Substitutions in a minibinder against an Aerococcus nucleic acid-binding protein

The surface that this binder covers, on a nucleic acid-binding protein from Aerococcus, takes in helices, strands and loops, and mixes acidic side chains with hydrophobic ones. The binder is a 70-residue chain with two helices. Every structure and every effect on binding described here comes from computation, with no experiment behind it.

The target sequence is MKWSFQELRIQAQDPLAIDTSIEISDEMQERSDEILAMSPVKVDGFVIYEEATVLAQLQIALDVTLPSSRSLEPVNVSMAFSINERYLPKGMETDIIDDEAVLQIEVEGNSVDLTRAIEDNILLHLPQQRLTAEEAEEQELPMGKDWDMMTEDSYRSSLKGEEKIDPRLAKLKDLFADEASED

The starting binder, which is the first running best, is SSMAELQERLAILQNFLNVAKIALRILERRLKEVEGSDGEKAAKLRKMIAFTKRFIKEVLKEIKEVRAQL

This is the structural model for those sequences.
Amino acid sequence: MKWSFQELRIQAQDPLAIDTSIEISDEMQERSDEILAMSPVKVDGFVIYEEATVLAQLQIALDVTLPSSRSLEPVNVSMAFSINERYLPKGMETDIIDDEAVLQIEVEGNSVDLTRAIEDNILLHLPQQRLTAEEAEEQELPMGKDWDMMTEDSYRSSLKGEEKIDPRLAKLKDLFADEASED
Amino acid sequence: SSMAELQERLAILQNFLNVAKIALRILERRLKEVEGSDGEKAAKLRKMIAFTKRFIKEVLKEIKEVRAQL
């Protein structure tokens, strides 16, 4: 799925619906040694041309087979996530203010390569911890717990040296906690 | 090395973004409640909202940089 900005100016003035499955397993396996197998990628959503930019809002779902982070045995992982991205020609500024946290991406050339954007997002969302059902039971960790239940090595990596909690986040959490009280 | 580092950094940045979005919604609701009645508190809340919006913009820029290294 790739269009020029000019094509999308014509085709996506109203939201252009995306409801398809794409076969990208060969490309993904070339880009990552960890991907052992991959289902077709389900893509649902739309693109819209807006003031010389393109907004994509997509829901992504796939199954991927990855080596266990412990034993390297194959593990099937179901992935589902959203893409909320605005594509701009390189060097362009926009006055558009997105109401949501939309990532603005400068693209080289005159084309939006949505398939490449989906590939990039899949690679960045691959889970780092992958356990078989047996391995998950042996760890006695609650599945789906957040950073509080991270492995000790991952937690220590986030704290070692200059890997302190971001002071901007710390200030924000303090502001959030203060406003939870009606003083 | 670089892929795992990018993935870990993205996860951290997405958490920052989620926390900031929740905080912003709370601050904006609070501002609406006091805007007509407590000008000093409203001014404090507007400064907090401006900080939060700036933080969201910075986090999005850092996510963009992660994406560019891919």

Is a colleague right to expect L60K+V66Y to bind more poorly than the start? Yes, predicted binding is weaker, and the start is kept. Both substitutions lie in binder helix 2, but neither design has a reliably modelled position on the target, so contacts cannot explain the drop.

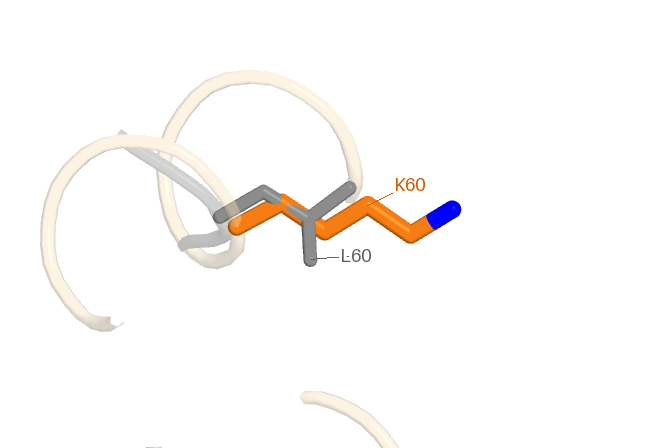
L60K, with the old binder overlaid on the new pose, the old side chain gray and the new orange; target residues, blue in other close-ups, are too distant to draw. Throughout, dashed lines are the polar contacts of just the one model drawn; a bond that most other predictions lack is treated as absent in the text.

In which direction does V19W+R67N shift affinity? Downward, by prediction, so the start stays. Binder helix 1 gains a bulky ring and helix 2 loses a positive charge, but there is again no trustworthy complex to interpret.

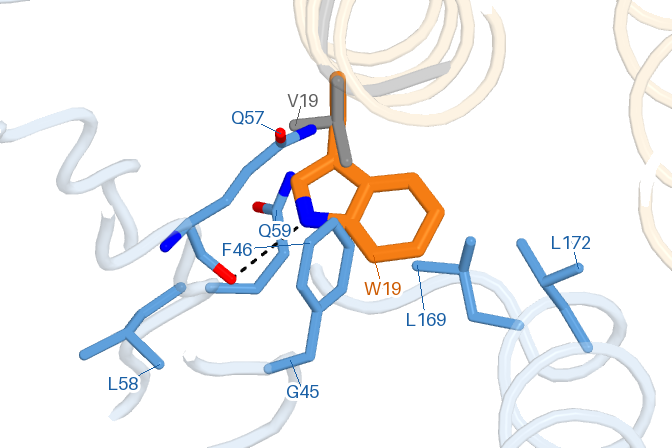
V19W, with the old binder overlaid on the new pose, near target Phe46, Leu169 and Leu172.

Would K41R+M48L+L60Y bind less well than the running best? No, it is expected to bind better, and it becomes the running best. The binder now takes a definite position. In its helix 2, Arg41 forms salt bridges with target Glu179 and Asp183, Leu48 rests against target Leu175 and Glu179, and Tyr60 lies on target Leu103 and Gln104. Arginine plausibly suits the acidic cluster, and a broad ring the strand, but no single substitution can take the credit.

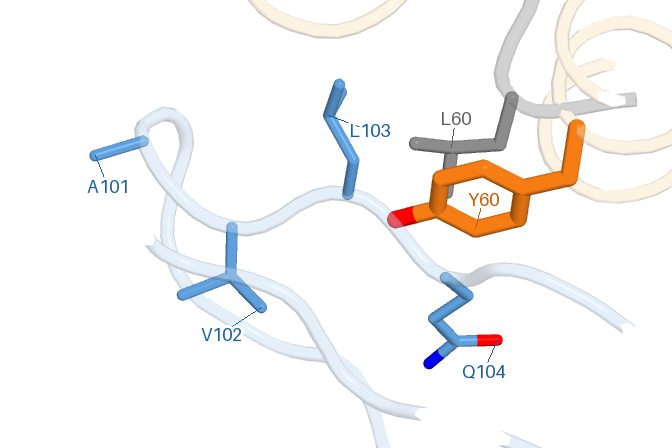
L60Y beside target Val102, Leu103 and Gln104.

Does A4G+K21I+T52V+F55K make the binder bind better? No, predicted binding is far worse, and the mutant cannot be placed reliably. In the running best, binder Ala4 touches target Gln128, Lys21 hydrogen-bonds to the target backbone at Asp99 and Val102, Thr52 meets target Leu172, and Phe55 covers target Arg168 and Leu169. Trading that ring for a positive charge beside an arginine may be costly, and glycine may loosen helix 1.

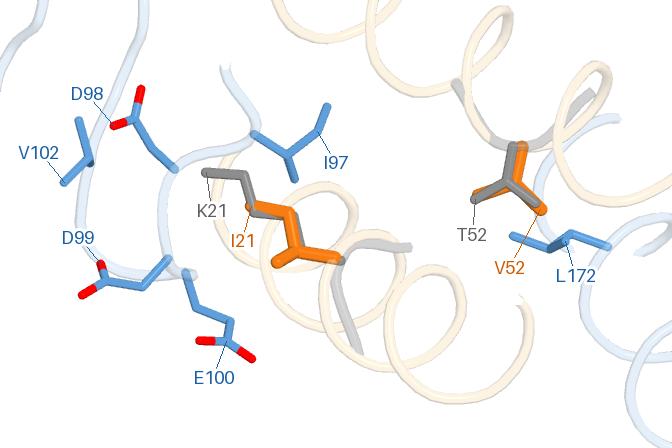
K21I and T52V on the earlier pose, near target Asp99, Val102 and Leu172.

Does I22A+L27A+Y60L compromise recognition of the target? No, modelled binding is about the same, and the running best stands. The alanines give up the contacts of binder Ile22 with target Glu100 and binder Leu27 with target Phe176, while Leu60 keeps target Gln104 but loses Leu103. Other contacts lapse too, yet binder Ala23 and Phe55 gain target Leu172, and binder Leu48 gains target Phe176, which may compensate.

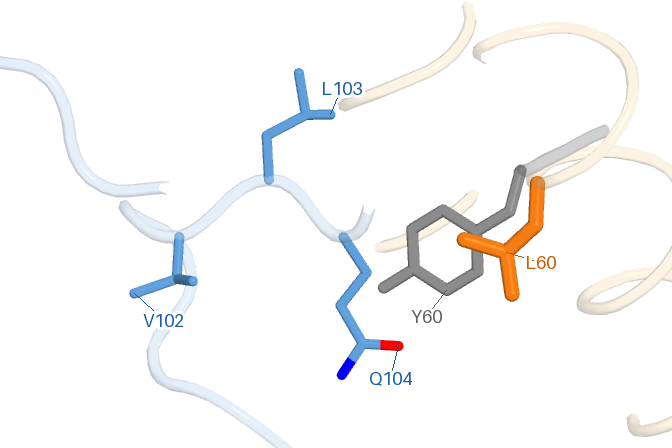
Y60L beside target Val102, Leu103 and Gln104.

Is it true that N18M+K21M+R30E binds more poorly than the running best? Yes, far more poorly in the prediction, with no dependable pose. The substitutions replace binder Asn18, which lies against target Glu100, and remove the amine through which Lys21 bonds to the target backbone. Binder Arg30 only grazes target Glu179 and Ala180, but a glutamate there could be repelled by this acidic stretch.

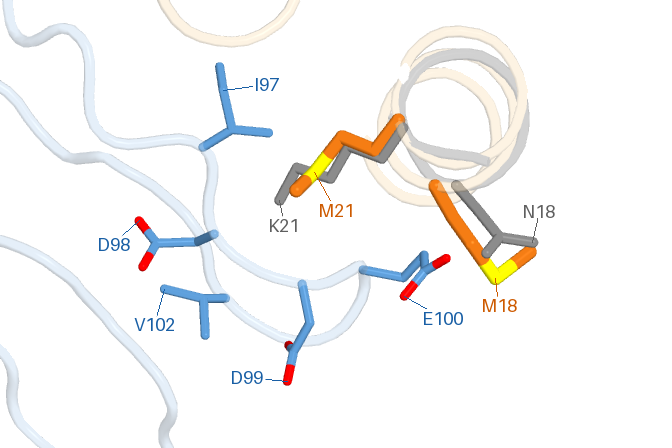
K21M and N18M on the earlier pose, near target Asp99, Glu100 and Val102.

Which way does L48M+T52W move affinity? Predicted affinity falls steeply, and the placement becomes uncertain. Methionine is a mild replacement for binder Leu48 against target Leu175 and Glu179. Tryptophan is the likelier problem, since the small binder Thr52 already touches target Leu172 and may leave no room for a double ring.

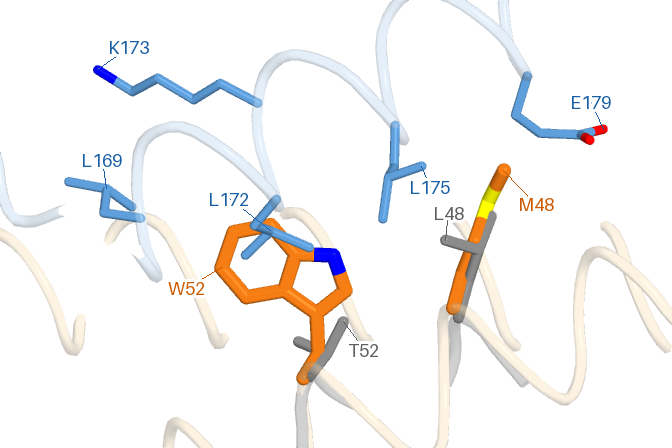
T52W and L48M on the earlier pose, near target Leu172, Leu175 and Glu179.

Would L24F+L45I+L70R bind less well? Yes, it is computed to bind far less well, without a settled pose. Binder Leu24, Leu45 and Leu70 contact target Ile97, Glu179, and the pair Asp120 and Leu124, respectively. Arginine could in principle pair with that aspartate, but it may suit the adjacent leucine poorly. The altered shapes at binder positions 24 and 45 could also contribute.

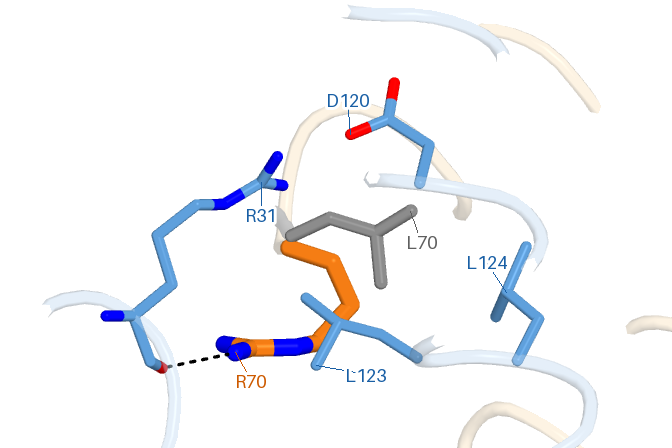
L70R with target Arg31, Asp120, Leu123 and Leu124.

Does M3I+Q7Y+K57S improve binding? No, the mutant is predicted to bind far worse and has no clear placement. In the running best, Gln7 hydrogen-bonds to target Gln128 and to the target backbone at Leu123, Leu124 and Leu126. Its amide both donates and accepts hydrogen bonds, in a geometry that tyrosine probably cannot copy. Also at stake are binder Met3 against target Leu123 and the salt bridge from binder Lys57 to target Glu93.

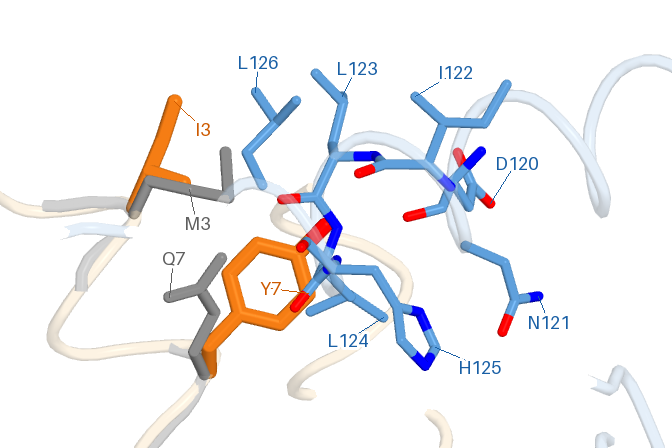
Q7Y and M3I on the earlier pose, near target Leu123, Leu124 and Leu126.

Does A4I+R67Q impair recognition? Yes, predicted recognition suffers badly, and no reliable complex emerges. Binder Arg67 bridges target Glu85 and Asp120 while leaning on Ile105, and a shorter, neutral glutamine cannot form those salt bridges. That seems the likelier cause, although isoleucine in place of binder Ala4, next to target Gln128, is not tested separately.

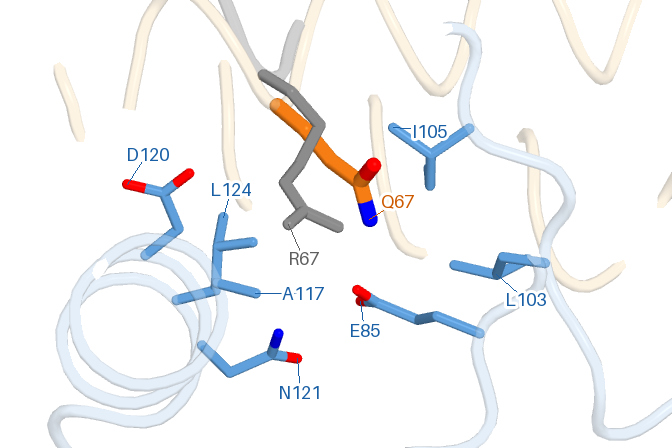
R67Q on the earlier pose, near target Glu85, Ile105 and Asp120.

Is a colleague correct that K57H+K64A+L70H weakens binding? Yes, computed binding is much weaker, and the pose is in doubt. The mutant gives up salt bridges from binder Lys57 to target Glu93 and from binder Lys64 to target Glu106 and Glu108. It also makes binder position 70 polar beside target Leu124, as L70R does, which suggests, without isolating it, a need for leucine there.

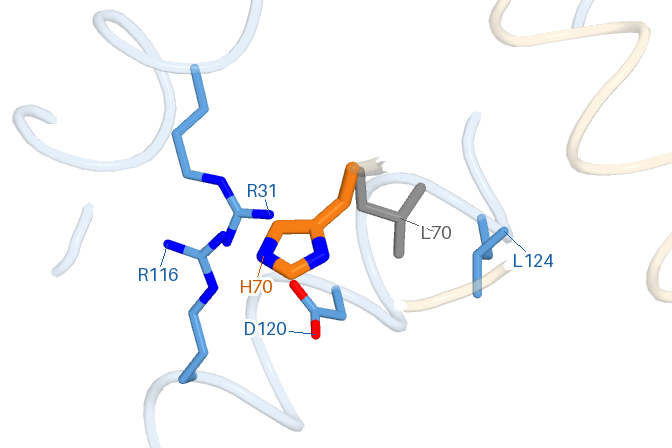
L70H on the earlier pose, near target Arg31, Asp120 and Leu124.

Where does F16N+Y60F+I63W send affinity? Sharply downward in the model, leaving no credible pose. Asparagine removes the ring that binder Phe16 sets against target Asp166 and Leu169, and tryptophan may crowd target Leu103 and Ile105, which binder Ile63 just brushes. Losing the hydroxyl of binder Tyr60 seems less serious, given that a mutant with leucine there holds level.

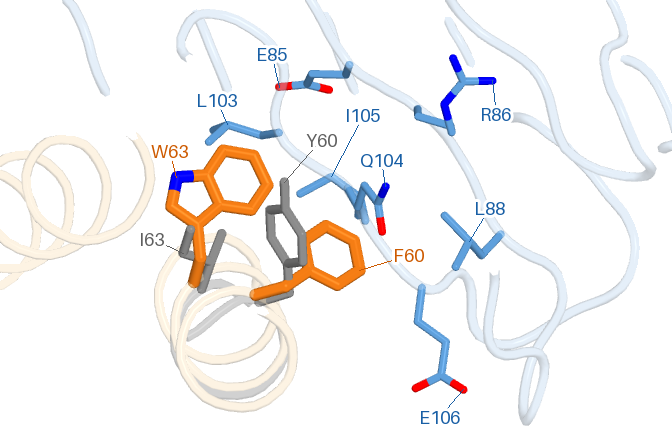
Y60F and I63W on the earlier pose, near target Leu103, Gln104 and Ile105.

Would Q7F+A23Y hold the target less well than the running best? Yes, far less well by prediction, with its position unresolved. A phenylalanine side chain can make none of the hydrogen bonds of binder Gln7. Binder Ala23 already reaches target Phe176 with only a methyl group, so tyrosine may not fit.

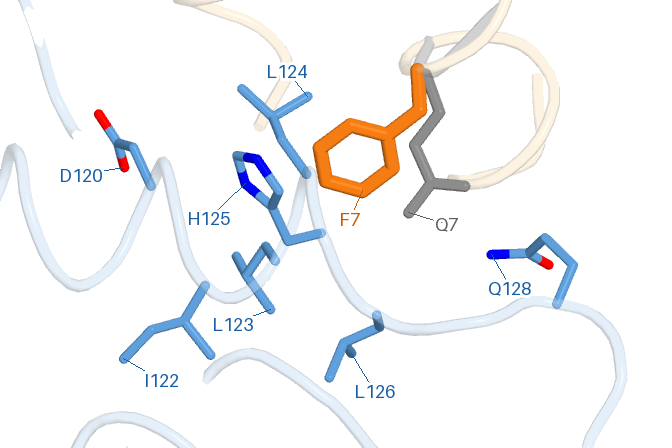
Q7F on the earlier pose, near target Leu123, Leu126 and Gln128.

Does Q7F+A23W bind better than the running best? No, it too is predicted to bind far worse and lacks a firm pose. Both mutants remove the amide at binder position 7 and enlarge position 23, so the two explanations cannot be separated.

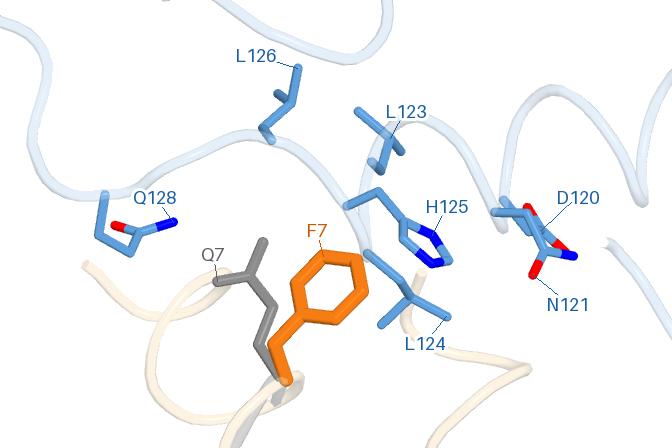
Q7F on the earlier pose, near target Asn121, Leu124 and Gln128.

Does L17K+K21R+L45F compromise recognition? Yes, severely in the model, which cannot place the mutant with confidence. Binder Leu17 lightly touches target Leu103, so lysine would bring a charge near a hydrophobic side chain. Arginine may not reproduce the backbone bonds of binder Lys21, and phenylalanine adds bulk where binder Leu45 meets target Glu179. The running best remains K41R+M48L+L60Y.

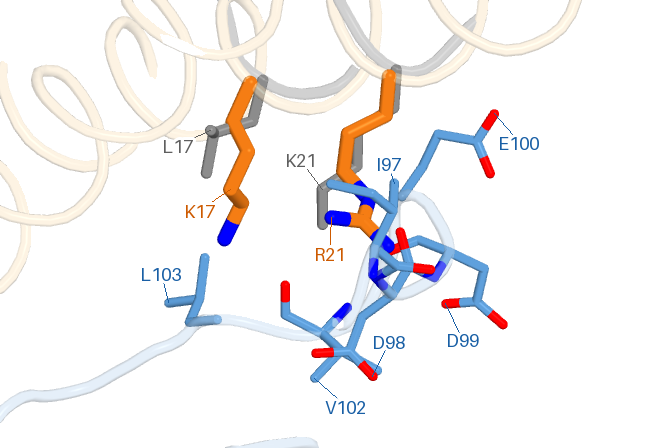
K21R and L17K on the earlier pose, near target Asp99, Val102 and Leu103.

Is it true, as a colleague suspects, that L10Y+L48M binds more poorly? No, predicted binding is far stronger, and both substitutions are carried forward. Binder Leu10 touches only target Leu124, whereas Tyr10 spans target Leu124 and Leu103. Binder Met48, the starting residue, keeps the contacts with target Leu175 and Glu179. Elsewhere, binder Ala23 gains target Leu172 and binder Arg67 settles against target Asp120. The ring's reach and methionine's flexibility may both help, and the result points further toward tryptophan as the trouble in L48M+T52W.

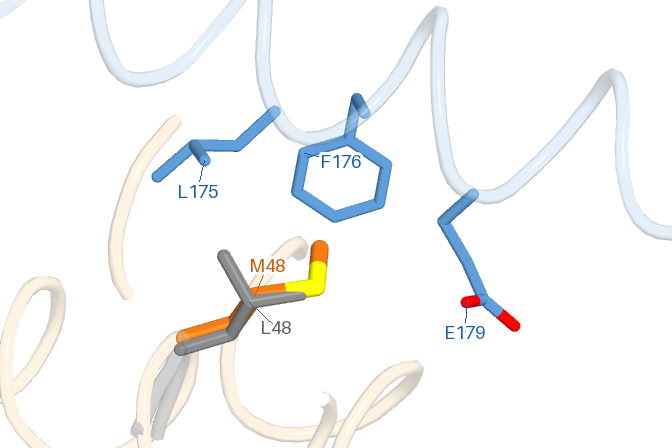
L48M beside target Leu175, Phe176 and Glu179.

In which direction does E28K+R41K+I63M shift affinity? In neither, as predicted affinity is about unchanged, and the mutant is not kept. Binder Lys28 pairs with target Asp99, where Glu28 has no steady partner. The salt bridge from binder position 41 moves from target Glu179 to Glu182, and binder Met63 firms up a glancing contact with target Leu103. Losses may offset the gains, since binder Tyr10 and Gln14 leave target Leu103 and binder Lys21 loses its bond to target Asp99.

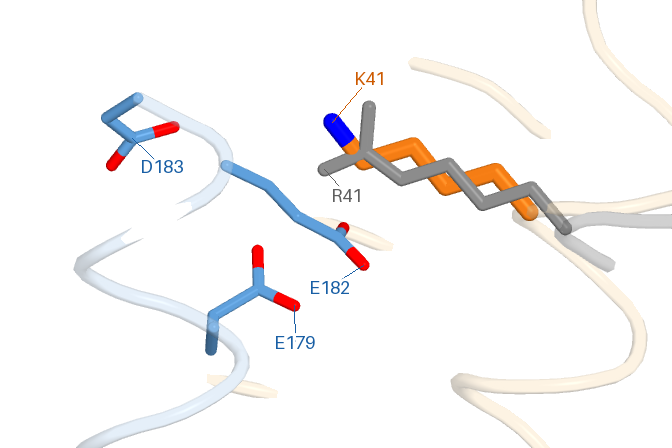
R41K beside target Glu179, Glu182 and Asp183.

Would A4L+K21I+I63M+K64A bind less well than the running best? No, it is expected to bind better, and it takes over. Binder Leu4 and Met63 turn marginal contacts into packing against target Gln128 and Leu103, respectively. Binder Ile21 gives up lysine's backbone bonds but lies against target Glu100 and Ala101, while binder Arg25 now bonds to the target backbone at Ile97 and Asp98. Binder Ala64 trades salt bridges to target Glu106 and Glu108 for contact with Ile105. Closer packing seems to outweigh the losses, though the credit belongs to the set. K21I and K64A also occur in mutants with far weaker predicted binding, which suggests that their companions there do the harm.

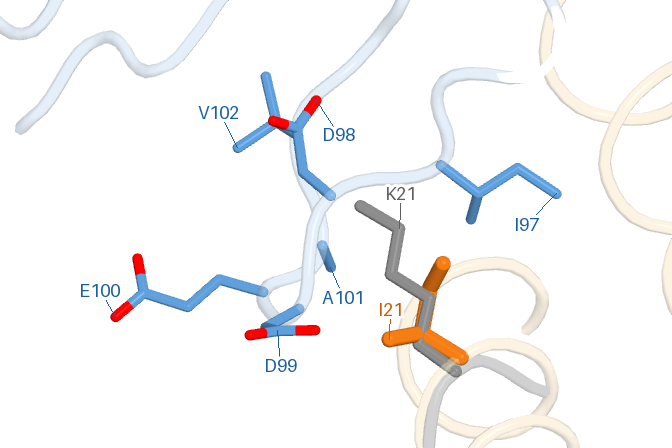
K21I beside target Asp99, Glu100, Ala101 and Val102.

This last mutant is the best overall, with predicted binding far stronger than the start, from which it differs by A4L+L10Y+K21I+K41R+L60Y+I63M+K64A. Its sequence is SSMLELQERYAILQNFLNVAIIALRILERRLKEVEGSDGERAAKLRKMIAFTKRFIKEVYKEMAEVRAQL

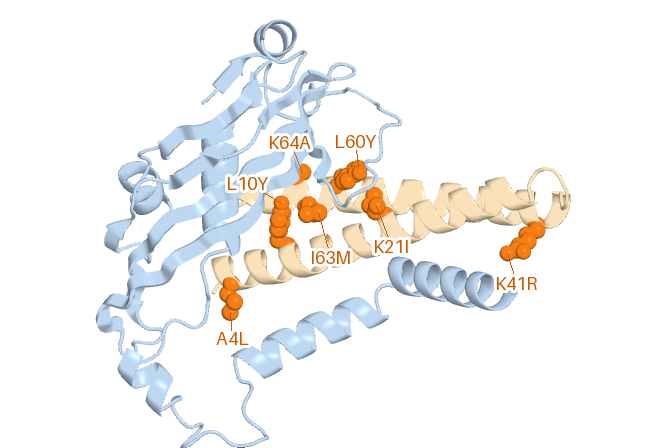
The final complex, with the target pale blue, the binder pale orange and side chains that differ from the start as orange spheres.

Around target Leu123 to Gln128, the predictions favor a hydrogen-bonding glutamine at binder position 7, supported by packing from binder Met3, Leu4, Tyr10 and Leu70. Along target Ile97 to Ile105, they favor largely nonpolar side chains at binder positions 17, 21, 24, 60, 63 and 64. Against the target helix bearing Leu169, Leu172, Leu175 and Phe176, they favor aromatic rings at binder positions 16 and 55, methionine at 48, and small residues at 23 and 52.

The target's acidic residues are best met by positive charge, as with binder Arg67 between target Glu85 and Asp120, and a basic residue at binder position 41 near target Glu179 and Glu182. Because every mutant combines substitutions, each preference is an inference. With that caution, the predictions argue against rings at binder positions 7, 23 and 52, polar replacements at 16, 55 and 70, an acid at 30, and loss of the charge at 67.